Interviewer: The target is the chi subunit of bacterial DNA polymerase III, and the binder is a helical miniprotein of 73 residues.

Target sequence: MSHVDFYILPGSQPDDRHQFACRLVEKAWHKGHRIHIHAESQAEAQRLDQLLWQFREDSFIPHRLQSDDSLKDTPVTIDWQTESLEHHNDVLINLAKAIPEQCTRFSRISEIVIQSPEVLATTREHYREYRELGFPPNTRDLRNRH

Starting binder: QEEEEEEREIRELVRRIKKLARELWELAKKNGGKYTKEVLEFFDEFHEIRKTGDVRRLEEFLERLEEFVRRYQ

Where do they meet?

Designer: The binder's first two helices cover the target's W29, H30, W53 and a largely loop stretch from R56 to P75. These structures, like every shift in binding we discuss, are computed, not measured.

Interviewer: The first mutant is T36L with R50A. In the binder's second helix, T36 touches target L71 and R50 forms a salt bridge with target D58. Is the association predicted to weaken or strengthen?

Designer: It weakens. L36 reaches target L71 and D73, but A50 has no lasting contact. The lost bridge may matter here, though neither change is isolated.

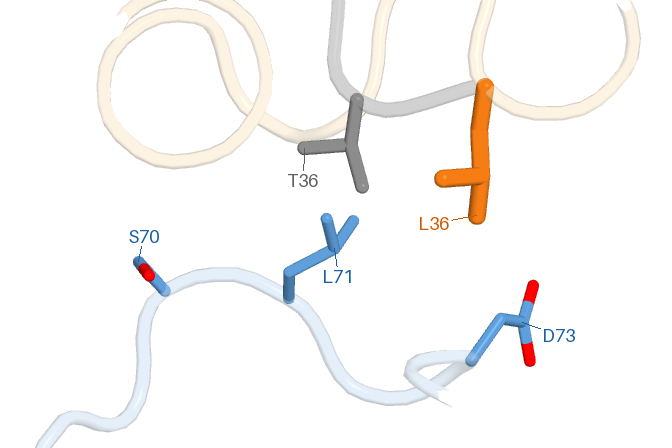
T36L near target S70, L71 and D73, with the old side chain gray, the new orange and the target blue. The close-ups each come from a single predicted structure, whose polar contacts are dashed; the description keeps to bonds found in a majority of the models.

Interviewer: Binder E38, in the same helix, has no stable target contact. Does E38D weaken the modelled interaction?

Designer: No, it is essentially unaffected. Aspartate keeps the charge and also stays clear of the target.

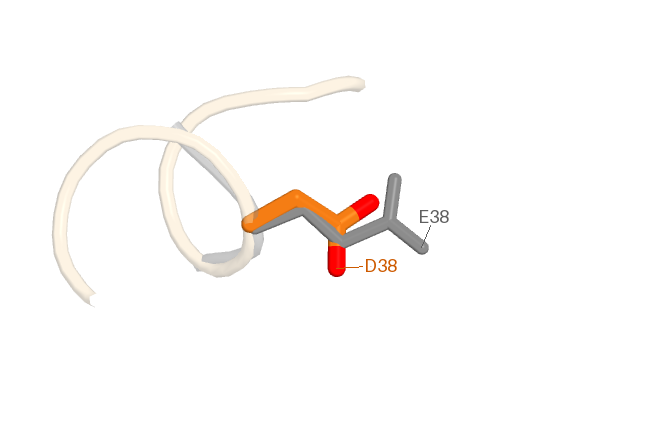
E38D, with no target residue close enough to draw.

Interviewer: Binder L40 rests against target P62 and D73. Would L40F be a predicted step backward?

Designer: No, more like standing still. The ring also reaches target T74 and P75, but touching more apparently adds little.

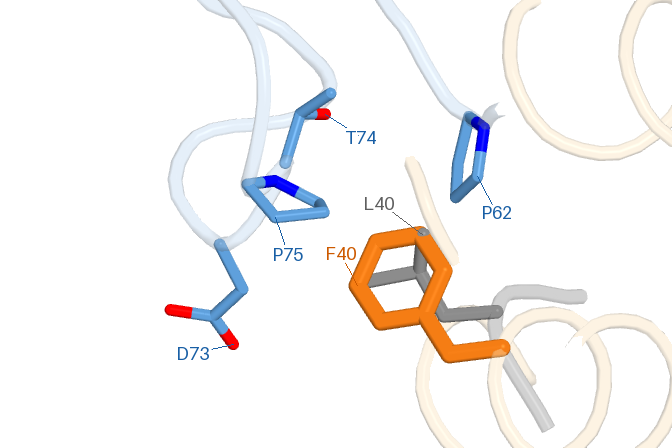
L40F beside target P62, D73, T74 and P75.

Interviewer: Next come W25Q, L40H and H47D. First-helix W25 lies against target W53, P62, L71 and T74 and hydrogen-bonds to the H63 backbone. L40 touches target P62 and D73, and H47 hydrogen-bonds to target H30. Is the target predicted to be held more firmly than by the incumbent, still our starting design?

Designer: No, far less firmly, and no reliable placement emerges. Losing tryptophan's broad surface is a plausible cause, but the changes come together.

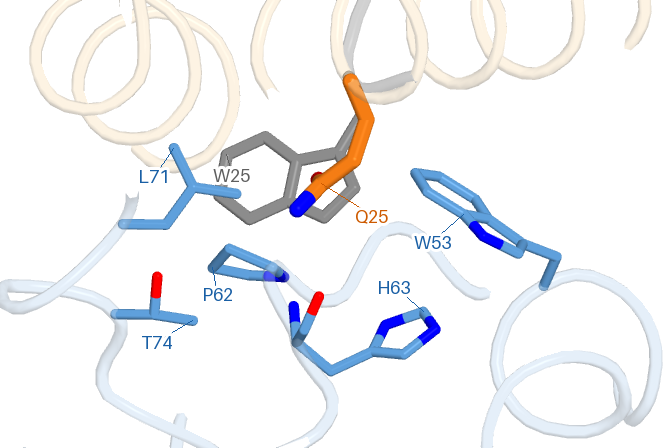
W25Q laid onto the earlier pose, near target W53, P62, H63, L71 and T74.

Interviewer: In the binder's first helix, R16 makes no lasting contact and R22 leans on target W53. Is the target expected to be bound less tightly after R16D and R22K?

Designer: No, about equally tightly. D16 stays off the target, and K22 still meets W53, as binder A21 now does. Lysine probably serves as another long, positive side chain.

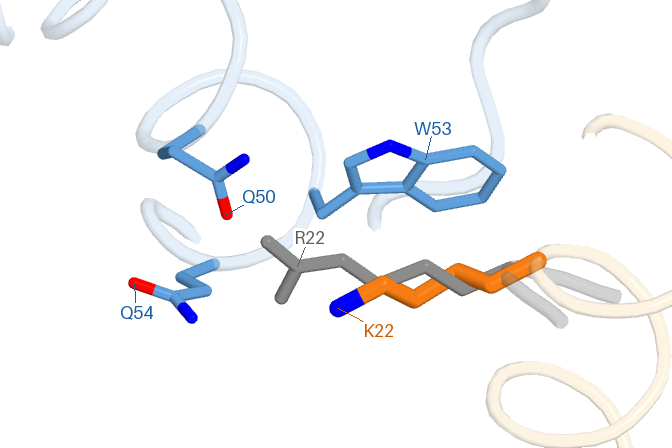
R22K near target Q50, W53 and Q54.

Interviewer: Now V14T, W25Q and H47D. Binder V14 grazes target E57 and D58, W25 spans the patch around target W53 and L71, and H47 bonds to target H30. Does predicted binding improve or worsen?

Designer: It worsens. T14 touches target D58, and D47 keeps the H30 bond while meeting W29. Q25 retains target W53 and the H63 backbone bond but loses P62, L71 and T74, suggesting that glutamine cannot replace the ring's packing.

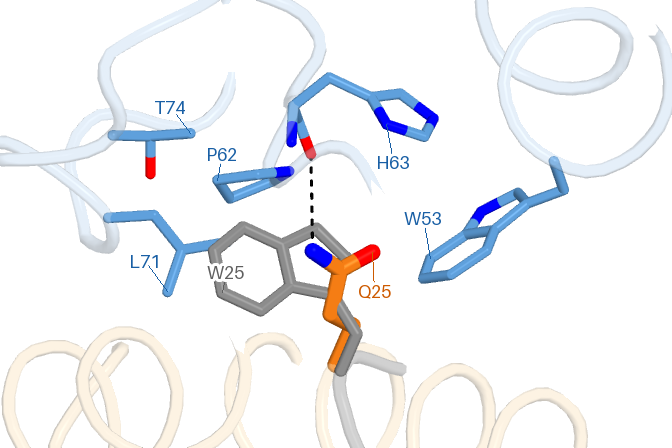
W25Q among target W53, P62, H63, L71 and T74.

Interviewer: Take L40H, F46A and H47D, all in the second helix. The old residues touch target P62 and D73, F60, and H30, respectively. Does the computed association weaken or strengthen?

Designer: It strengthens, making this the incumbent. H40 meets target D73 and T74, A46 still touches F60, and D47 meets W29 and bonds to H30. Binder V14 also settles against target D58 and F60. No single change earns the credit, but tolerance of H40 and D47 casts more suspicion on W25Q earlier.

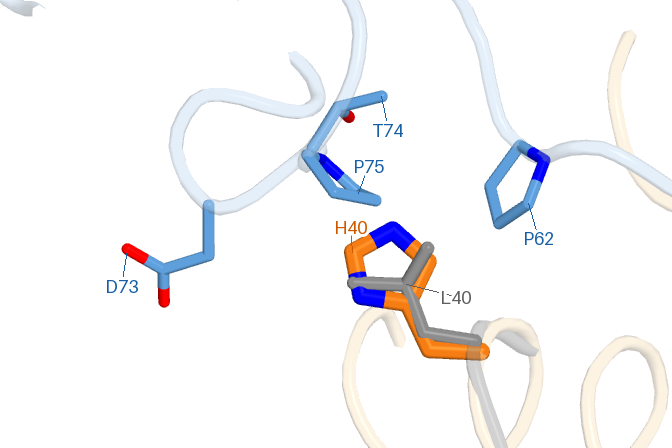
L40H beside target P62, D73, T74 and P75.

Interviewer: Next are R22K, R50V and V55I. Binder R22 now bonds to target Q50 besides touching W53. R50 contacts target F60 and bridges to D58, but sits near positive R56. Third-helix V55 has no stable target contact. Do they weaken the predicted interaction?

Designer: No, it is essentially unchanged, so the incumbent stays. K22 keeps only target W53, V50 touches D58 and F60, and I55 remains away. Shedding the repulsion from R56 may offset the lost bridge.

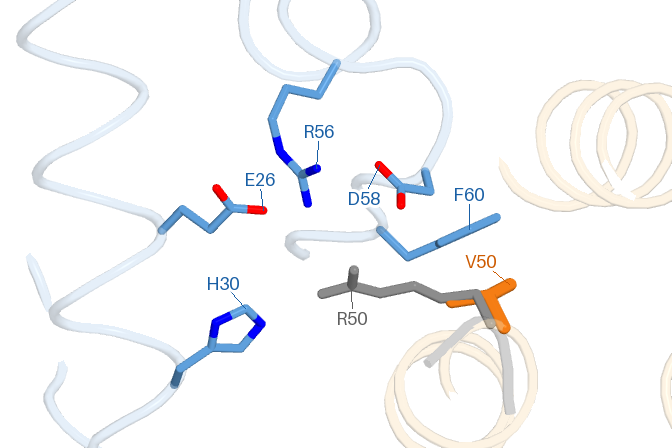
R50V near target E26, H30, R56, D58 and F60.

Interviewer: Binder R22 contacts target Q50 and W53, while D47 contacts W29 and H30. Would R22N with D47V be a step backward in the predictions?

Designer: Yes, a large one, with no dependable binding arrangement. Valine's side chain cannot hydrogen-bond to target H30, and asparagine has less reach than arginine. Either could matter.

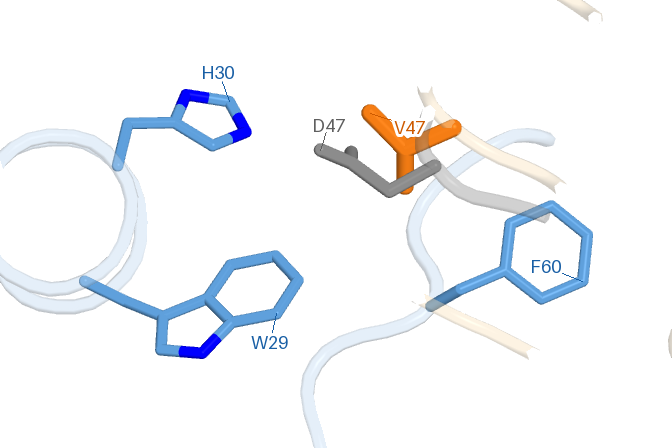
D47V laid onto the earlier pose, near target W29, H30 and F60.

Interviewer: Binder F43, in the second helix, sits against target W53 and P62, and D47 against W29 and H30. Do F43Y and D47Y give a firmer modelled hold than the incumbent's?

Designer: No, a far looser one, and the placement becomes uncertain. An added hydroxyl at 43 or a bulky ring at 47 might crowd the interface.

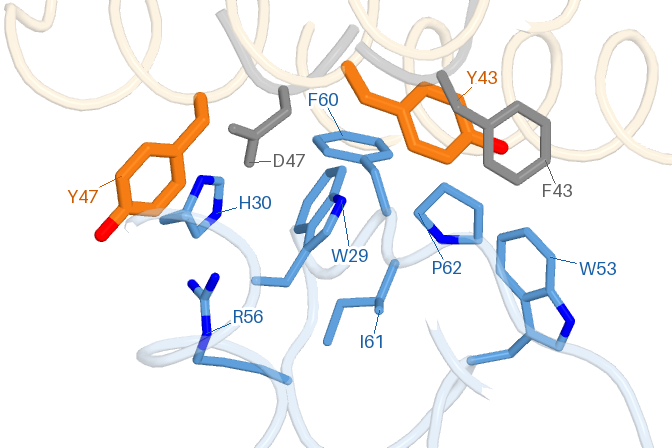
F43Y and D47Y near target W29, H30, W53, R56, F60, I61 and P62.

Interviewer: Binder R22 and F43 both touch target W53, with R22 also reaching Q50 and F43 reaching P62. Will predicted binding be less tight after R22V and F43W?

Designer: Yes, much less, with no trustworthy complex. Tryptophan may be too large for phenylalanine's space, although short, branched valine could also be responsible.

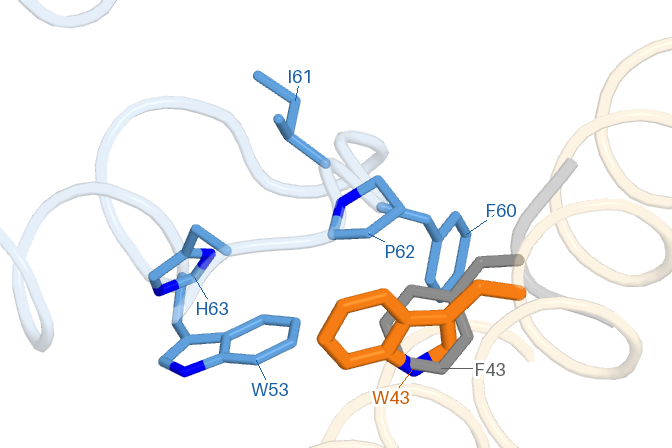
F43W near target W53, F60, I61, P62 and H63.

Interviewer: Second-helix D44 only brushes target W29. Does D44E improve or worsen computed binding?

Designer: It improves it, and E44 is carried forward. It still only brushes W29. Elsewhere, binder G33 gains a backbone hydrogen bond with target S70, while D47 approaches like-charged target E26. The contacts offer no clear explanation, though glutamate generally suits helices better than aspartate.

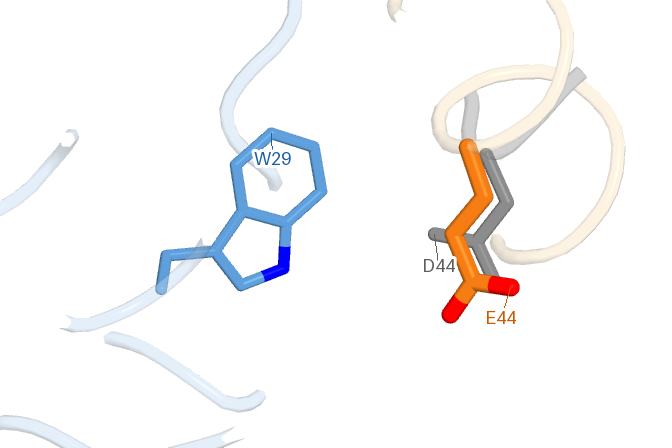
D44E beside target W29.

Interviewer: Binder A46 touches target F60, and D47 bonds to H30 between W29 and E26. Do A46S and D47E weaken or strengthen the predicted association?

Designer: They weaken it greatly, leaving no convincing placement. Serine puts a polar group against an aromatic ring, and longer glutamate might miss target H30 or approach E26 too closely.

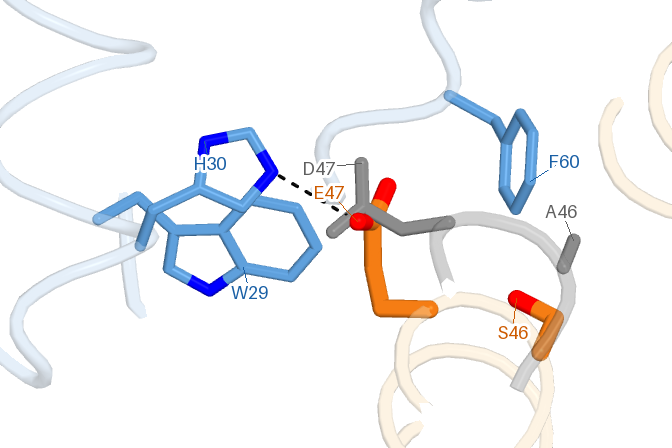
D47E and A46S near target W29, H30 and F60.

Interviewer: Consider R15Y, K18Q and E44K. Binder R15 grazes target E57, and E44 grazes W29. First-helix K18 touches target F60 and hydrogen-bonds to the backbone of W53, R56, E57 and S59. Do they weaken the modelled interaction?

Designer: Yes, they weaken it. Y15 and K44 make no lasting contact, and Q18 keeps the backbone bonds to target W53 and S59 but loses R56 and E57. Lysine's charged tip probably suits those backbone oxygens better, though the other changes may contribute.

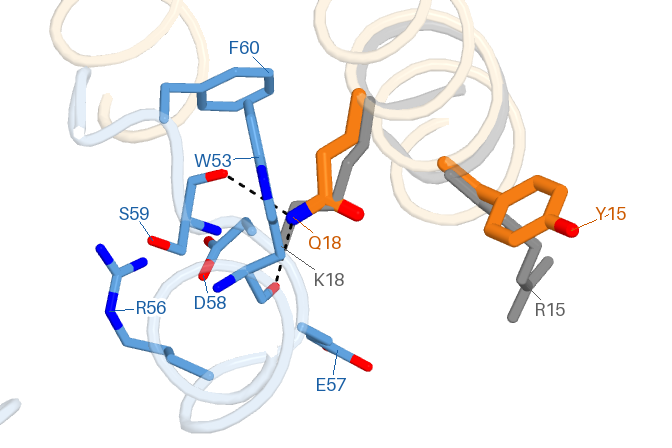
K18Q and R15Y near target W53, R56, E57, D58, S59 and F60.

Interviewer: The binder's own F61, in its third helix, has no stable target contact. Would F61I be a predicted step backward?

Designer: Yes, binding worsens sharply. The isoleucine also stays off the target, yet binder A21 loses target F60 and binder F43 gains target I61. Perhaps the phenylalanine supports the bundle that positions the binding helices.

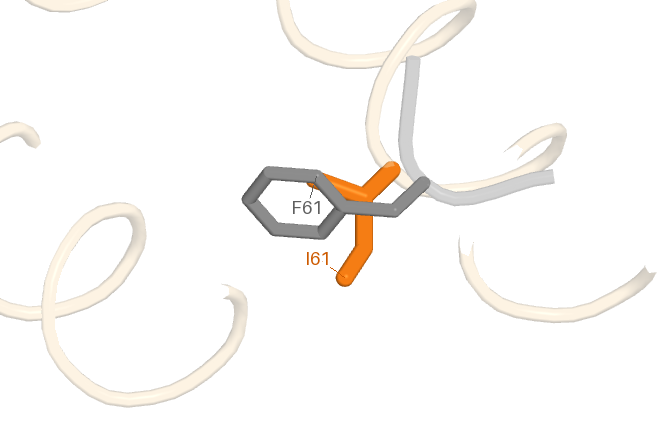
Binder F61I, with no target residue close enough to draw.

Interviewer: T36L and R50A return, on the current incumbent. T36 touches target L71, while R50 touches F60 and bridges to D58 near R56. Is the predicted hold firmer?

Designer: Yes, firmer, and both are kept. L36 touches target L71, A50 meets D58 and F60, and binder D47 gains a bond to the F60 backbone, though the G33 bond disappears. Alanine may allow a closer fit on this reshaped surface. The same pair hurts the starting design, so context matters.

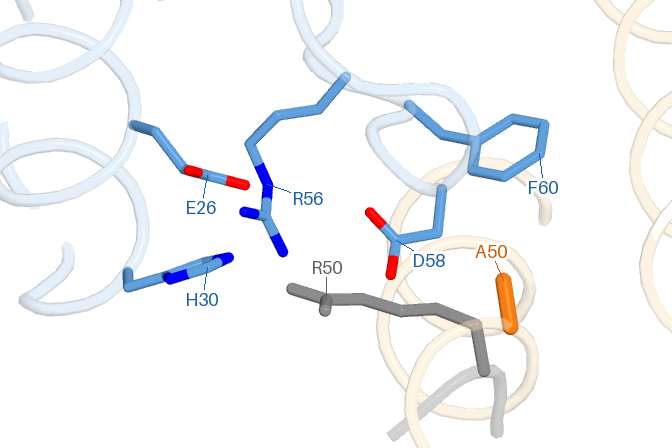
R50A near target E26, H30, R56, D58 and F60.

Interviewer: Now A28V, A50E and K51R. Binder A28 skims target S70 and L71, A50 touches D58 and F60, and K51 forms salt bridges with E26 and D58. Is binding expected to be less tight?

Designer: Yes, far less, with no reliable arrangement. Glutamate beside target D58 could be repelled, and either of the other enlarged side chains could disturb the fit.

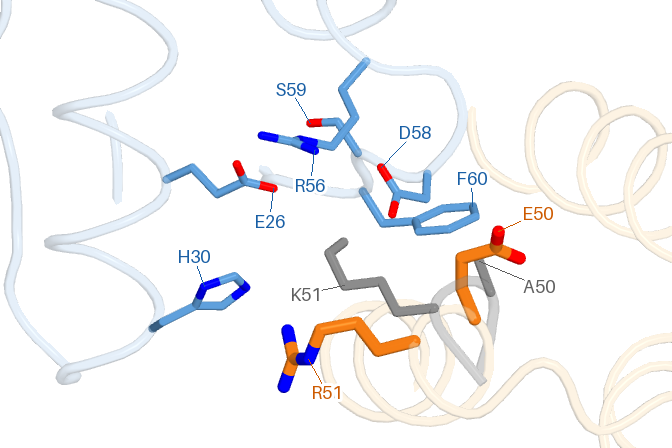
K51R and A50E near target E26, H30, R56, D58, S59 and F60.

Interviewer: Which design comes out best?

Designer: The one carrying T36L, L40H, D44E, F46A, H47D and R50A. It is predicted to bind far better than the start, with a confidently modelled interface.

Final binder: QEEEEEEREIRELVRRIKKLARELWELAKKNGGKYLKEVHEFFEEADEIAKTGDVRRLEEFLERLEEFVRRYQ

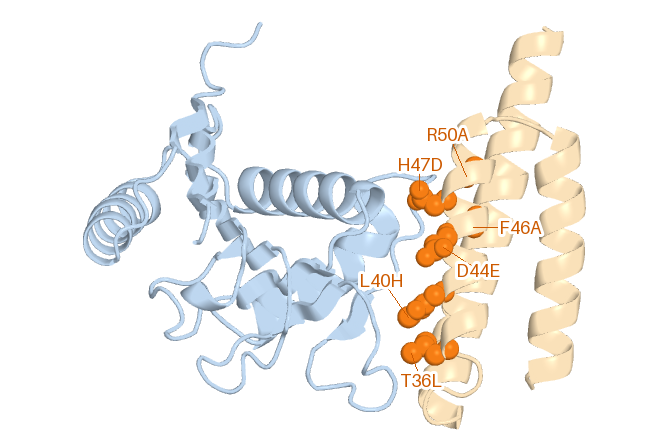
The final complex, with the target pale blue, the binder pale orange and changed side chains as orange spheres.

Interviewer: What does this target want from a binder?

Designer: The predictions favor binder W25 and F43 as aromatic anchors around target W53, with K18 bonding to the neighboring backbone. They favor small A46 and A50 against target F60, short, polar D47 at target H30, and K51 beside target E26 and D58. Around these sit a long, positive residue at 22, leucine at 36, histidine at 40 and glutamate at 44.

They argue against shrinking W25, enlarging F43, lengthening D47 or making it nonpolar, and placing an acid at 50, though that evidence comes from combined changes. They also favor keeping binder F61, whose replacement by isoleucine alone is predicted to be costly despite its lack of steady target contact.